The target is the bacterial nucleoid-associated protein FTT_0810c.

Target sequence: MNFDMSKLMQQAQKMQEQMKKAQQERENMEVIGESGAGLVTVTMTGKYDVKSVSIDNSLMSEDKEILEDLIAAAVNSAVKKVEENSTASSDIYKMAKDAGIDLPSGINFPFK

Starting nanobody: QWQLVESGGGLVQAGGSLRLSCTASGFTVRDNDIAWYRQTAGNEREWVAFILSSGITRYAKSVKGRFTISRDNAKNTVYLQMNSLKPEDTAVYYCATMERIGGGGTPKHWGQGTPVTVSS

Computed backbone of the complex, before any changes:
């Protein structure tokens, strides 16, 4: 048995540092949600903060229900892109590989 | 490559009907919002109708009740059925979508357009 407790501790600390870095990168990233083929766009951060909304001028003279549907769809589009860009599972596999640890594919770690 | 090709335009008398087609390649109309616009010479493109990936449809006031947007996912095509056409509907009609790219913004894609002329 070649387990070195110091090496295992070092690998664990490297993993923790990379998870923290990955969390910060997720929080800082921006995505653009859109609806109606670009009639409404929403810029959202990885923390789900909305930084801006862009609404096509042609909608300003239309019924408000159109804009309401488009805003909801654009926000949902942005949320989906934030979720798709989550790298928590990918970061864990990359950190394990960098640390020399092989993980079976399909393992998900619930880090939040 | 994401592409859109419009067809079905032509000359029609006022009160008549046309059906425009917008055939997509490189992506599916099921998963993307598609909008129709129209443009007369010297003017900006005017939004006409959209169909969201969810199936929600909406129309500009100028065409509501006369135009119907629909899609056929098996043919990867969106249709604009235009009834009770008026001379003011004369324009080049474009379909558009916004390319979905992970991690950022996407450009709006346009077809080449299909001209519609409505004579009195």
């Amino acid at each position: 048995m070649n387990f070195d407790m110091s090496k295992l501790m070092q690998q664990a600390q490297k993993m923790q540092e990379q998870m923290k870095k990955a969390q910060q990168e997720r929080e800082n990233m921006e995505v653009i949600g859109e609806s109606g083929a670009g009639l409404v766009t929403v810029t959202m951060t990885g923390k789900y903060d909305v930084k801006s909304v862009s609404i096509d001028n042609s909608l300003m003279s239309e019924d408000k229900e159109i804009l309401e549907d488009l805003i909801a769809a654009a926000v949902n589009s942005a949320v989906k892109k934030v979720e798709e860009n989550s790298t928590a599972s990918s970061d864990i596999y990359k950190m394990a590989k960098d640390a020399g640890i092989d993980l079976p594919s399909g393992i998900n770690f619930p880090f939040k | 490559q994401w592409q859109l090709v419009e067809s079905g335009g032509g000359l029609v008398q006022a009160g008549g009907s046309l059906r425009l087609s917008c055939t997509a390649s490189g992506f599916t109309v099921r998963d993307n919002d598609i909008a129709w616009y129209r443009q007369t010479a010297g003017n900006e493109r005017e939004w006409v109708a959209f169909i969201l990936s969810s199936g929600i449809t909406r129309y500009a006031k100028s065409v509501k009740g006369r135009f119907t947007i629909s899609r056929d996912n098996a043919k990867n095509t969106v249709y604009l059925q235009m009834n009770s056409l008026k001379p003011e509907d004369t324009a080049v009609y474009y379909c558009a979508t916004m390319e979905r790219i992970g991690g950022g913004g996407t450009p709006k894609h346009w077809g080449q357009g299909t001209p519609v002329t409505v004579s009195s």

All structures and effects on binding described here are computed, not measured.

Q: In the binder, Leu52 of CDR2 grazes target Gly36, Leu70 and Ala73, while Lys108 of CDR3 hydrogen-bonds to the backbone of target Ala37 and rests on Gly38. What does L52Q/K108N do?

A: The modelled interaction gets weaker, so the starting design remains the current lead. Gln52 makes only glancing contacts, Asn108 makes no lasting ones, and the binder's Phe50 and Arg58 slip off target Ile66. Added polarity near target Leu70 or the lost hydrogen bond could be responsible.

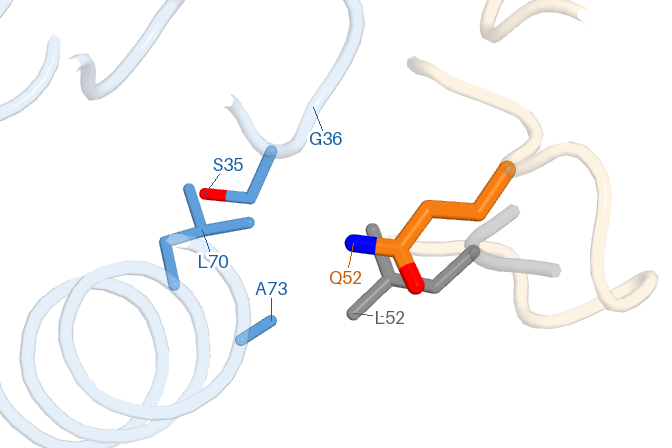
L52Q near target Ser35, Gly36, Leu70 and Ala73, with the old side chain gray, the new one orange and target residues blue. Dashes in these pictures mark polar contacts in a single prediction; the text goes by what most predictions agree on, which may be fewer bonds.

Q: The binder's Phe50, in CDR2, lies against target Gly36, Leu39, Ile66 and Leu70. How does F50I fare?

A: It is disfavored by the calculation. Ile50 keeps target Gly36 and Leu70 but loses Leu39 and Ile66. A short, branched side chain probably covers this hydrophobic patch less well than a broad ring.

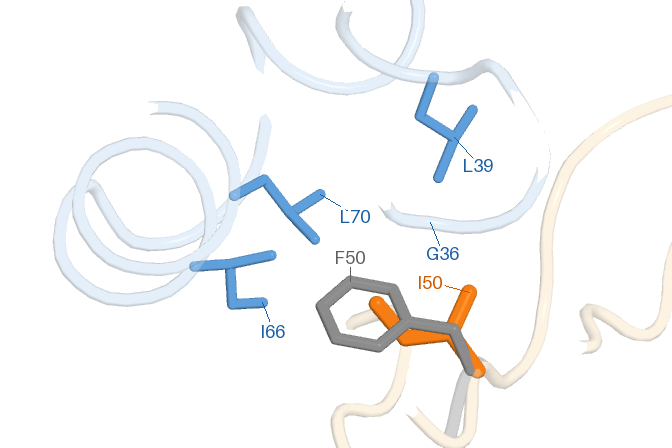
F50I with target Gly36, Leu39, Ile66 and Leu70.

Q: What about F50M, which offers that same patch a flexible side chain in place of the ring?

A: The modelled interaction becomes far weaker, and the binder cannot be placed reliably on the target. Methionine is hydrophobic too, so the ring's shape and rigidity may be what is missing.

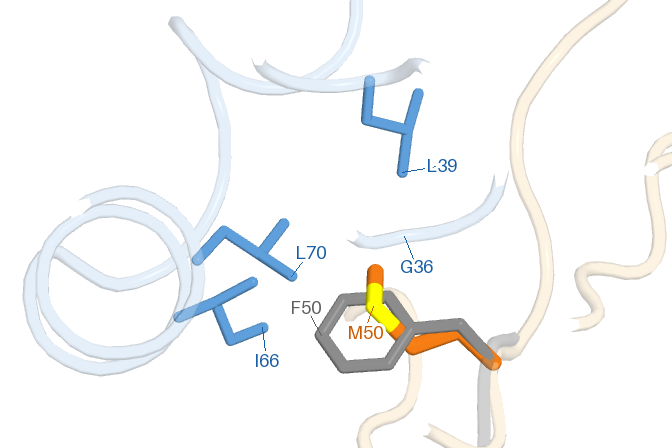
F50M beside target Gly36, Leu39, Ile66 and Leu70.

Q: K108T replaces the binder lysine that meets target Ala37 and Gly38. What follows?

A: The modelled interaction is essentially unchanged, and the current lead keeps Lys108. Thr108 only brushes target Ala37, so the lysine's hydrogen bond seems dispensable. This casts suspicion on L52Q in the first round, although threonine and asparagine need not behave alike.

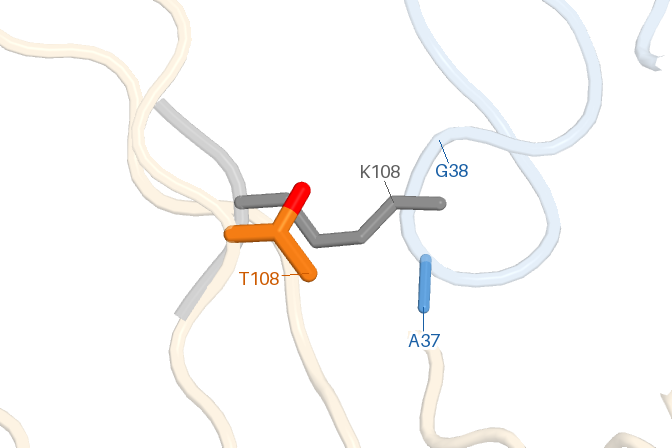
K108T with target Ala37 and Gly38.

Q: F50Y/G103H adds a hydroxyl to the binder's ring on the hydrophobic patch and replaces a CDR3 glycine that skims target Glu30 and Asn85. How does the pair compare?

A: The calculation has no clear preference, and neither replacement is kept. Tyr50 contacts target Leu39 and Leu70, the binder's Tyr37 now meets Leu39 too, and His103 stays as peripheral as the glycine. Tyr50 gives up target Gly36 and Ile66, so having an aromatic ring may matter more than its exact contacts.

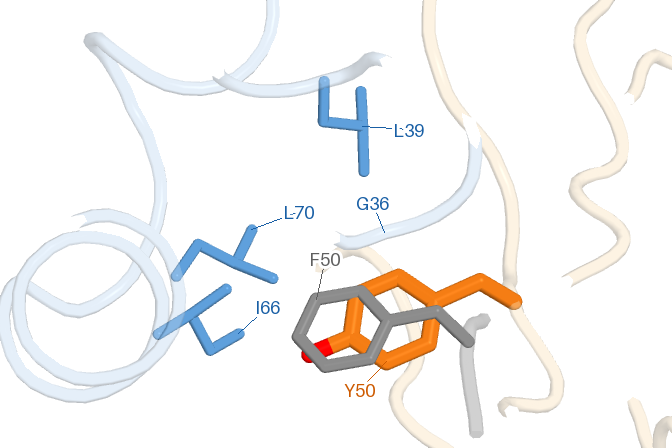
F50Y with target Gly36, Leu39, Ile66 and Leu70.

Q: Arg58, in the binder's CDR2, leans on target Ile66 and forms a salt bridge with Asp69. What is the effect of R58L?

A: The calculation strongly disfavors it and finds no dependable bound arrangement. Leucine is shorter and cannot pair with a carboxylate, which plausibly removes an anchor on this acidic target helix.

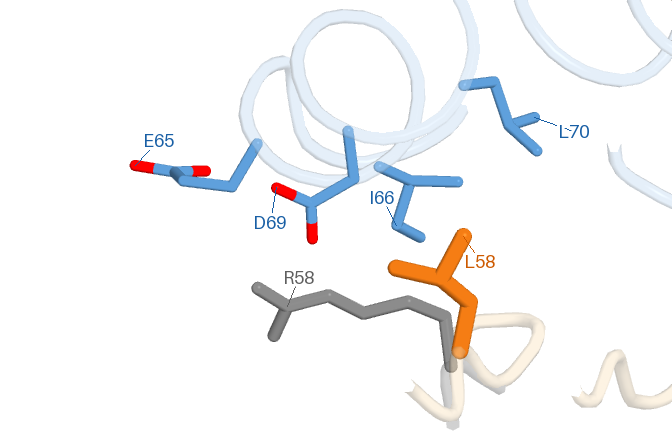
R58L laid onto the earlier design's pose, with target Glu65, Ile66, Asp69 and Leu70.

Q: Asp33, in the binder's CDR1, touches target Ser35 and Gly36 and hydrogen-bonds to the Gly36 backbone, close to the like charge of Glu34. What happens with D33P?

A: A much weaker modelled interaction results, with no trustworthy placement of the binder. Proline removes the possible repulsion, but its side chain cannot hydrogen-bond and it may distort the binder's backbone.

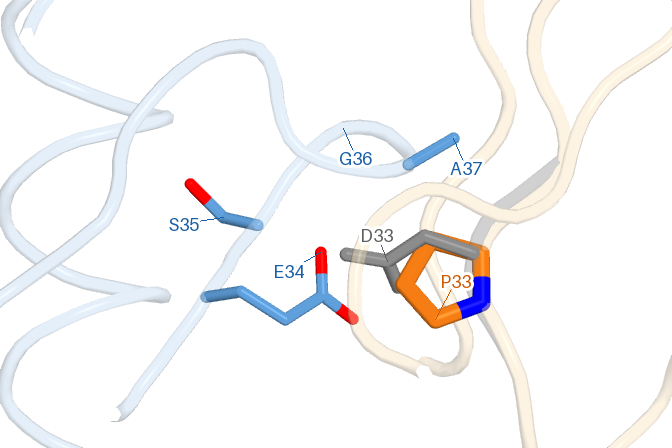
D33P laid onto the earlier design's pose, with target Glu34, Ser35, Gly36 and Ala37.

Q: F50M/G103R changes both the binder's ring on the hydrophobic patch and its glycine near target Glu30 and Asn85. Where does this land?

A: It is disfavored relative to the current lead, still the starting design. Met50 holds only target Leu70, while Arg103 reaches target Met29. The setback is smaller than with F50M alone, so the arginine may partly compensate for the missing ring.

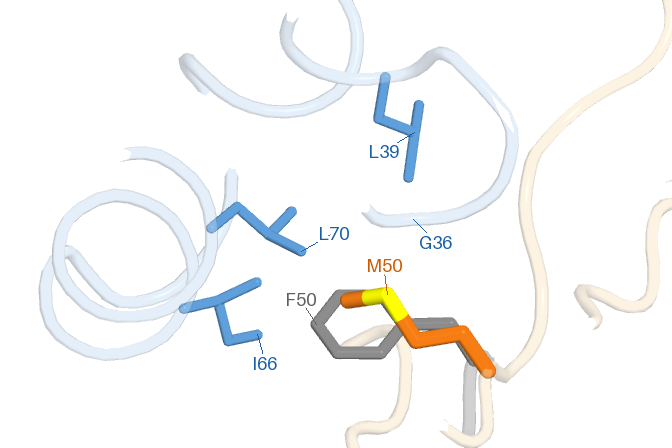
F50M among target Gly36, Leu39, Ile66 and Leu70.

Q: Thr106, in the binder's CDR3, has only a faint contact with target Lys81. What does T106L do?

A: The modelled interaction gets stronger, and this variant becomes the current lead. Leu106 settles against Ile32 and Glu34 on a target strand. Its larger nonpolar side chain probably buries the isoleucine and the hydrocarbon part of the glutamate.

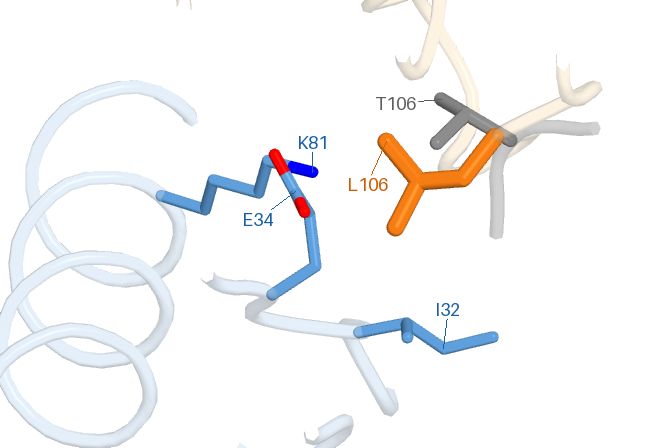
T106L with target Ile32, Glu34 and Lys81.

Q: In the current lead, Phe50 sits on target Leu39, Ile66 and Leu70. How is F50L received?

A: It is heavily disfavored by the calculation, leaving the bound geometry uncertain. As with isoleucine and methionine, hydrophobicity without a ring appears insufficient.

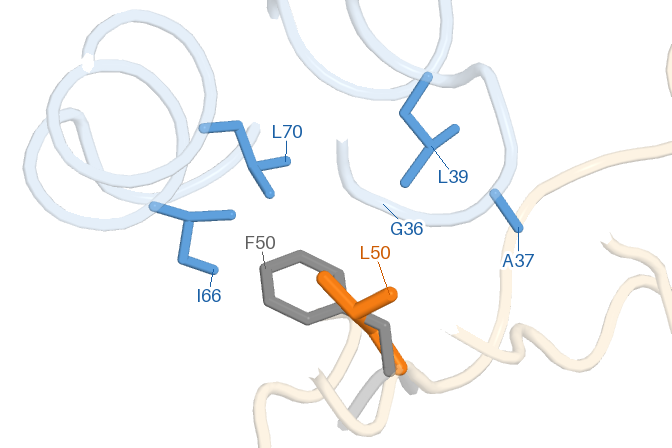
F50L with target Gly36, Ala37, Leu39, Ile66 and Leu70.

Q: D33F/Y59F replaces the binder aspartate bonded to target Gly36 and a CDR2 tyrosine that lightly touches target Glu62 and Ile66. What is the result?

A: The modelled interaction weakens sharply, and no convincing complex emerges. A bulky ring at binder position 33 may crowd the target loop and forfeit the hydrogen bond. That would agree with the sensitivity seen for D33P, though Y59F could contribute.

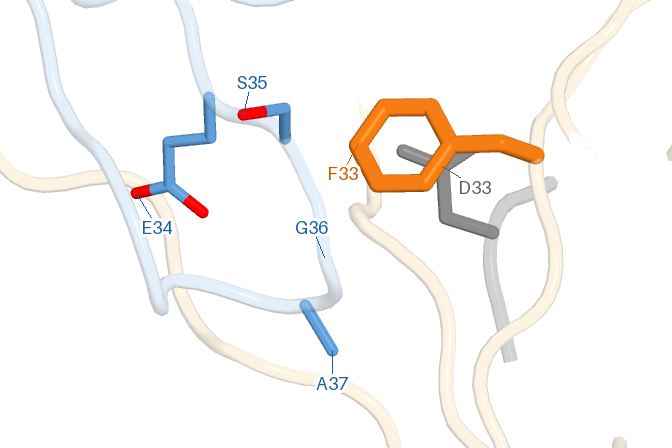
D33F with target Glu34, Ser35, Gly36 and Ala37.

Q: Arg100, in the binder's CDR3, makes marginal contact with target Glu34 and Ser77. What comes of R100T?

A: The calculation favors it, and it joins T106L in the current lead. Thr100 fits against target Glu34 and Lys81. A small, neutral side chain may sit there more easily than a long one that shares the lysine's positive charge.

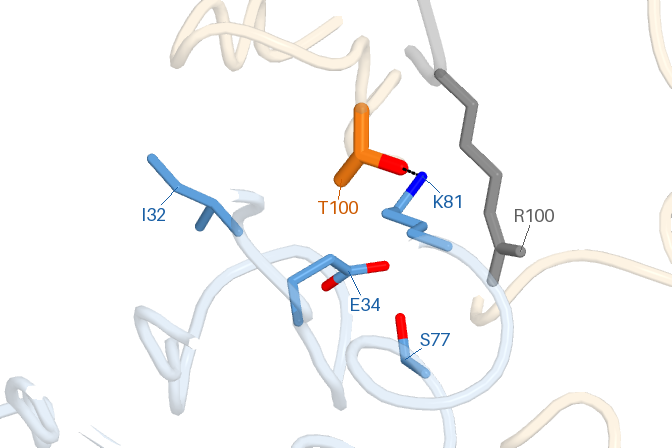
R100T with target Ile32, Glu34, Ser77 and Lys81.

Q: And R58W, at the binder arginine that touches target Ile66 and pairs with Asp69?

A: This makes the modelled interaction far weaker. Trp58 lies along target Glu65, Ile66 and Asp69 and hydrogen-bonds to Asp69, but the salt bridge is gone. Together with R58L, this suggests that packing cannot substitute for positive charge here.

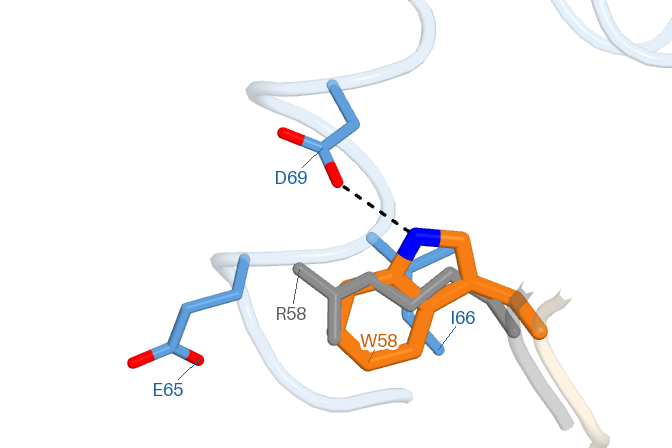
R58W with target Glu65, Ile66 and Asp69.

Q: With Thr100 in place, the binder's Phe50 still covers target Leu39, Ile66 and Leu70. What does F50L do in this setting?

A: It is disfavored, though less severely than before. Leu50 retains only target Leu70, which the binder's Leu52 now also presses against. The smaller side chain again seems to leave the patch underfilled.

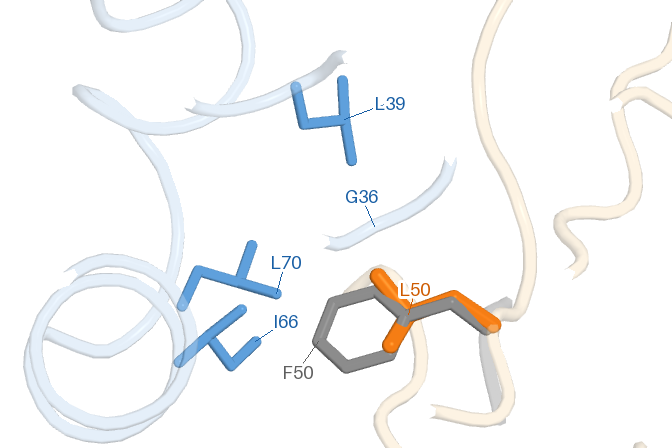
F50L beside target Gly36, Leu39, Ile66 and Leu70.

Q: Leu106 in the current lead rests on target Ile32. How does L106Q compare?

A: The modelled interaction stays about level, so the leucine is retained. Gln106 also rests on target Ile32, and the binder's Phe50 regains target Gly36. Reaching the strand may therefore matter more than being strictly nonpolar.

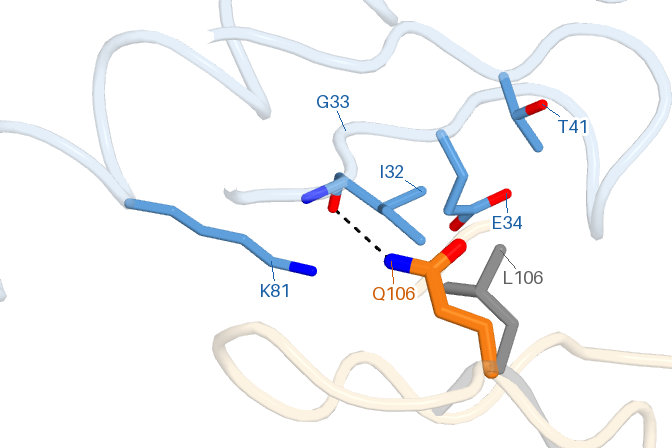
L106Q with target Ile32, Gly33, Glu34, Thr41 and Lys81.

Q: Neither Gly102 nor Pro107, in the binder's CDR3, has a lasting contact with the target. What does G102L/P107K bring?

A: A stronger modelled interaction, so both replacements enter the current lead. Neither new residue engages the target steadily, while the binder's Met98 loses target Gly38 and its Thr100 loses target Glu34. The contacts do not explain the gain. A change in loop shape is possible, and neither replacement can be credited alone.

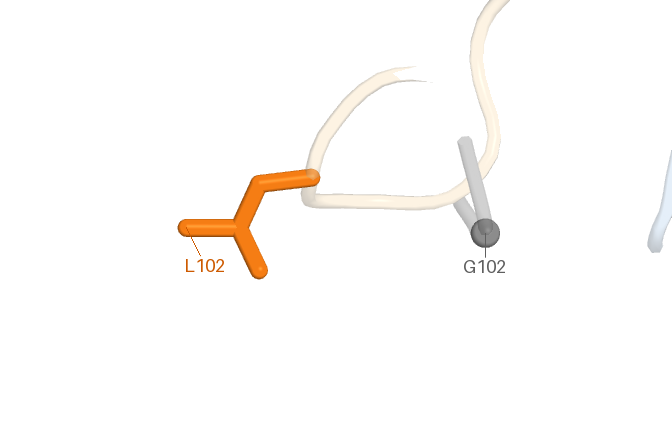
G102L with the old binder laid onto the new pose and no target residue close enough to be drawn.

The best design overall carries R100T/G102L/T106L/P107K, and its modelled interaction is far stronger than that of the start.

Final sequence: QWQLVESGGGLVQAGGSLRLSCTASGFTVRDNDIAWYRQTAGNEREWVAFILSSGITRYAKSVKGRFTISRDNAKNTVYLQMNSLKPEDTAVYYCATMETILGGGLKKHWGQGTPVTVSS

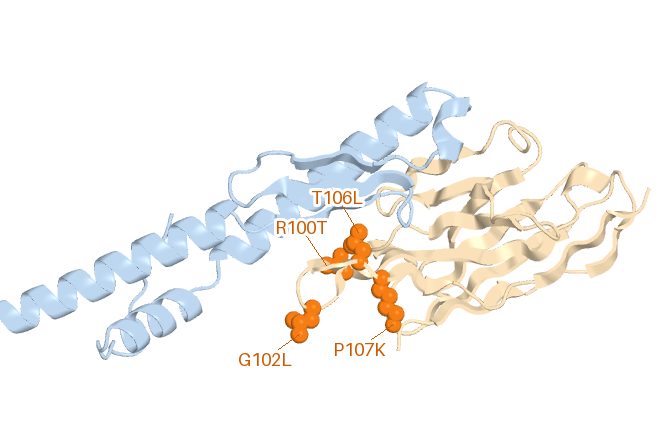
The whole final complex, with the target pale blue, the binder pale orange and side chains that differ from the start as orange spheres.

Q: What does this target want from a binder?

A: The predictions favor an aromatic ring at binder position 50, over target Leu39, Ile66 and Leu70, with phenylalanine retained and tyrosine apparently tolerated. They also favor arginine at 58, paired with target Asp69, and aspartate at 33, bonded to the target's Gly36 backbone. In the final model, framework Trp47 shares the hydrophobic patch, Lys61 and Lys64 of the binder form salt bridges with target Asp63, and its Met98 meets target Glu34 and Ala37, though no round varies these positions.

In CDR3, the predictions favor a small polar threonine at 100, which ends up hydrogen-bonded to target Lys81, and a side chain at 106 long enough to reach target Ile32, such as leucine or glutamine. The binder's Leu102 and Lys107 are favored as a pair, and position 108 accepts lysine or threonine. The calculation disfavors nonaromatic replacements at 50, uncharged hydrophobic ones at 58 and proline at 33. Phenylalanine at 33 and glutamine at 52 are also suspect, although each appears only alongside another replacement.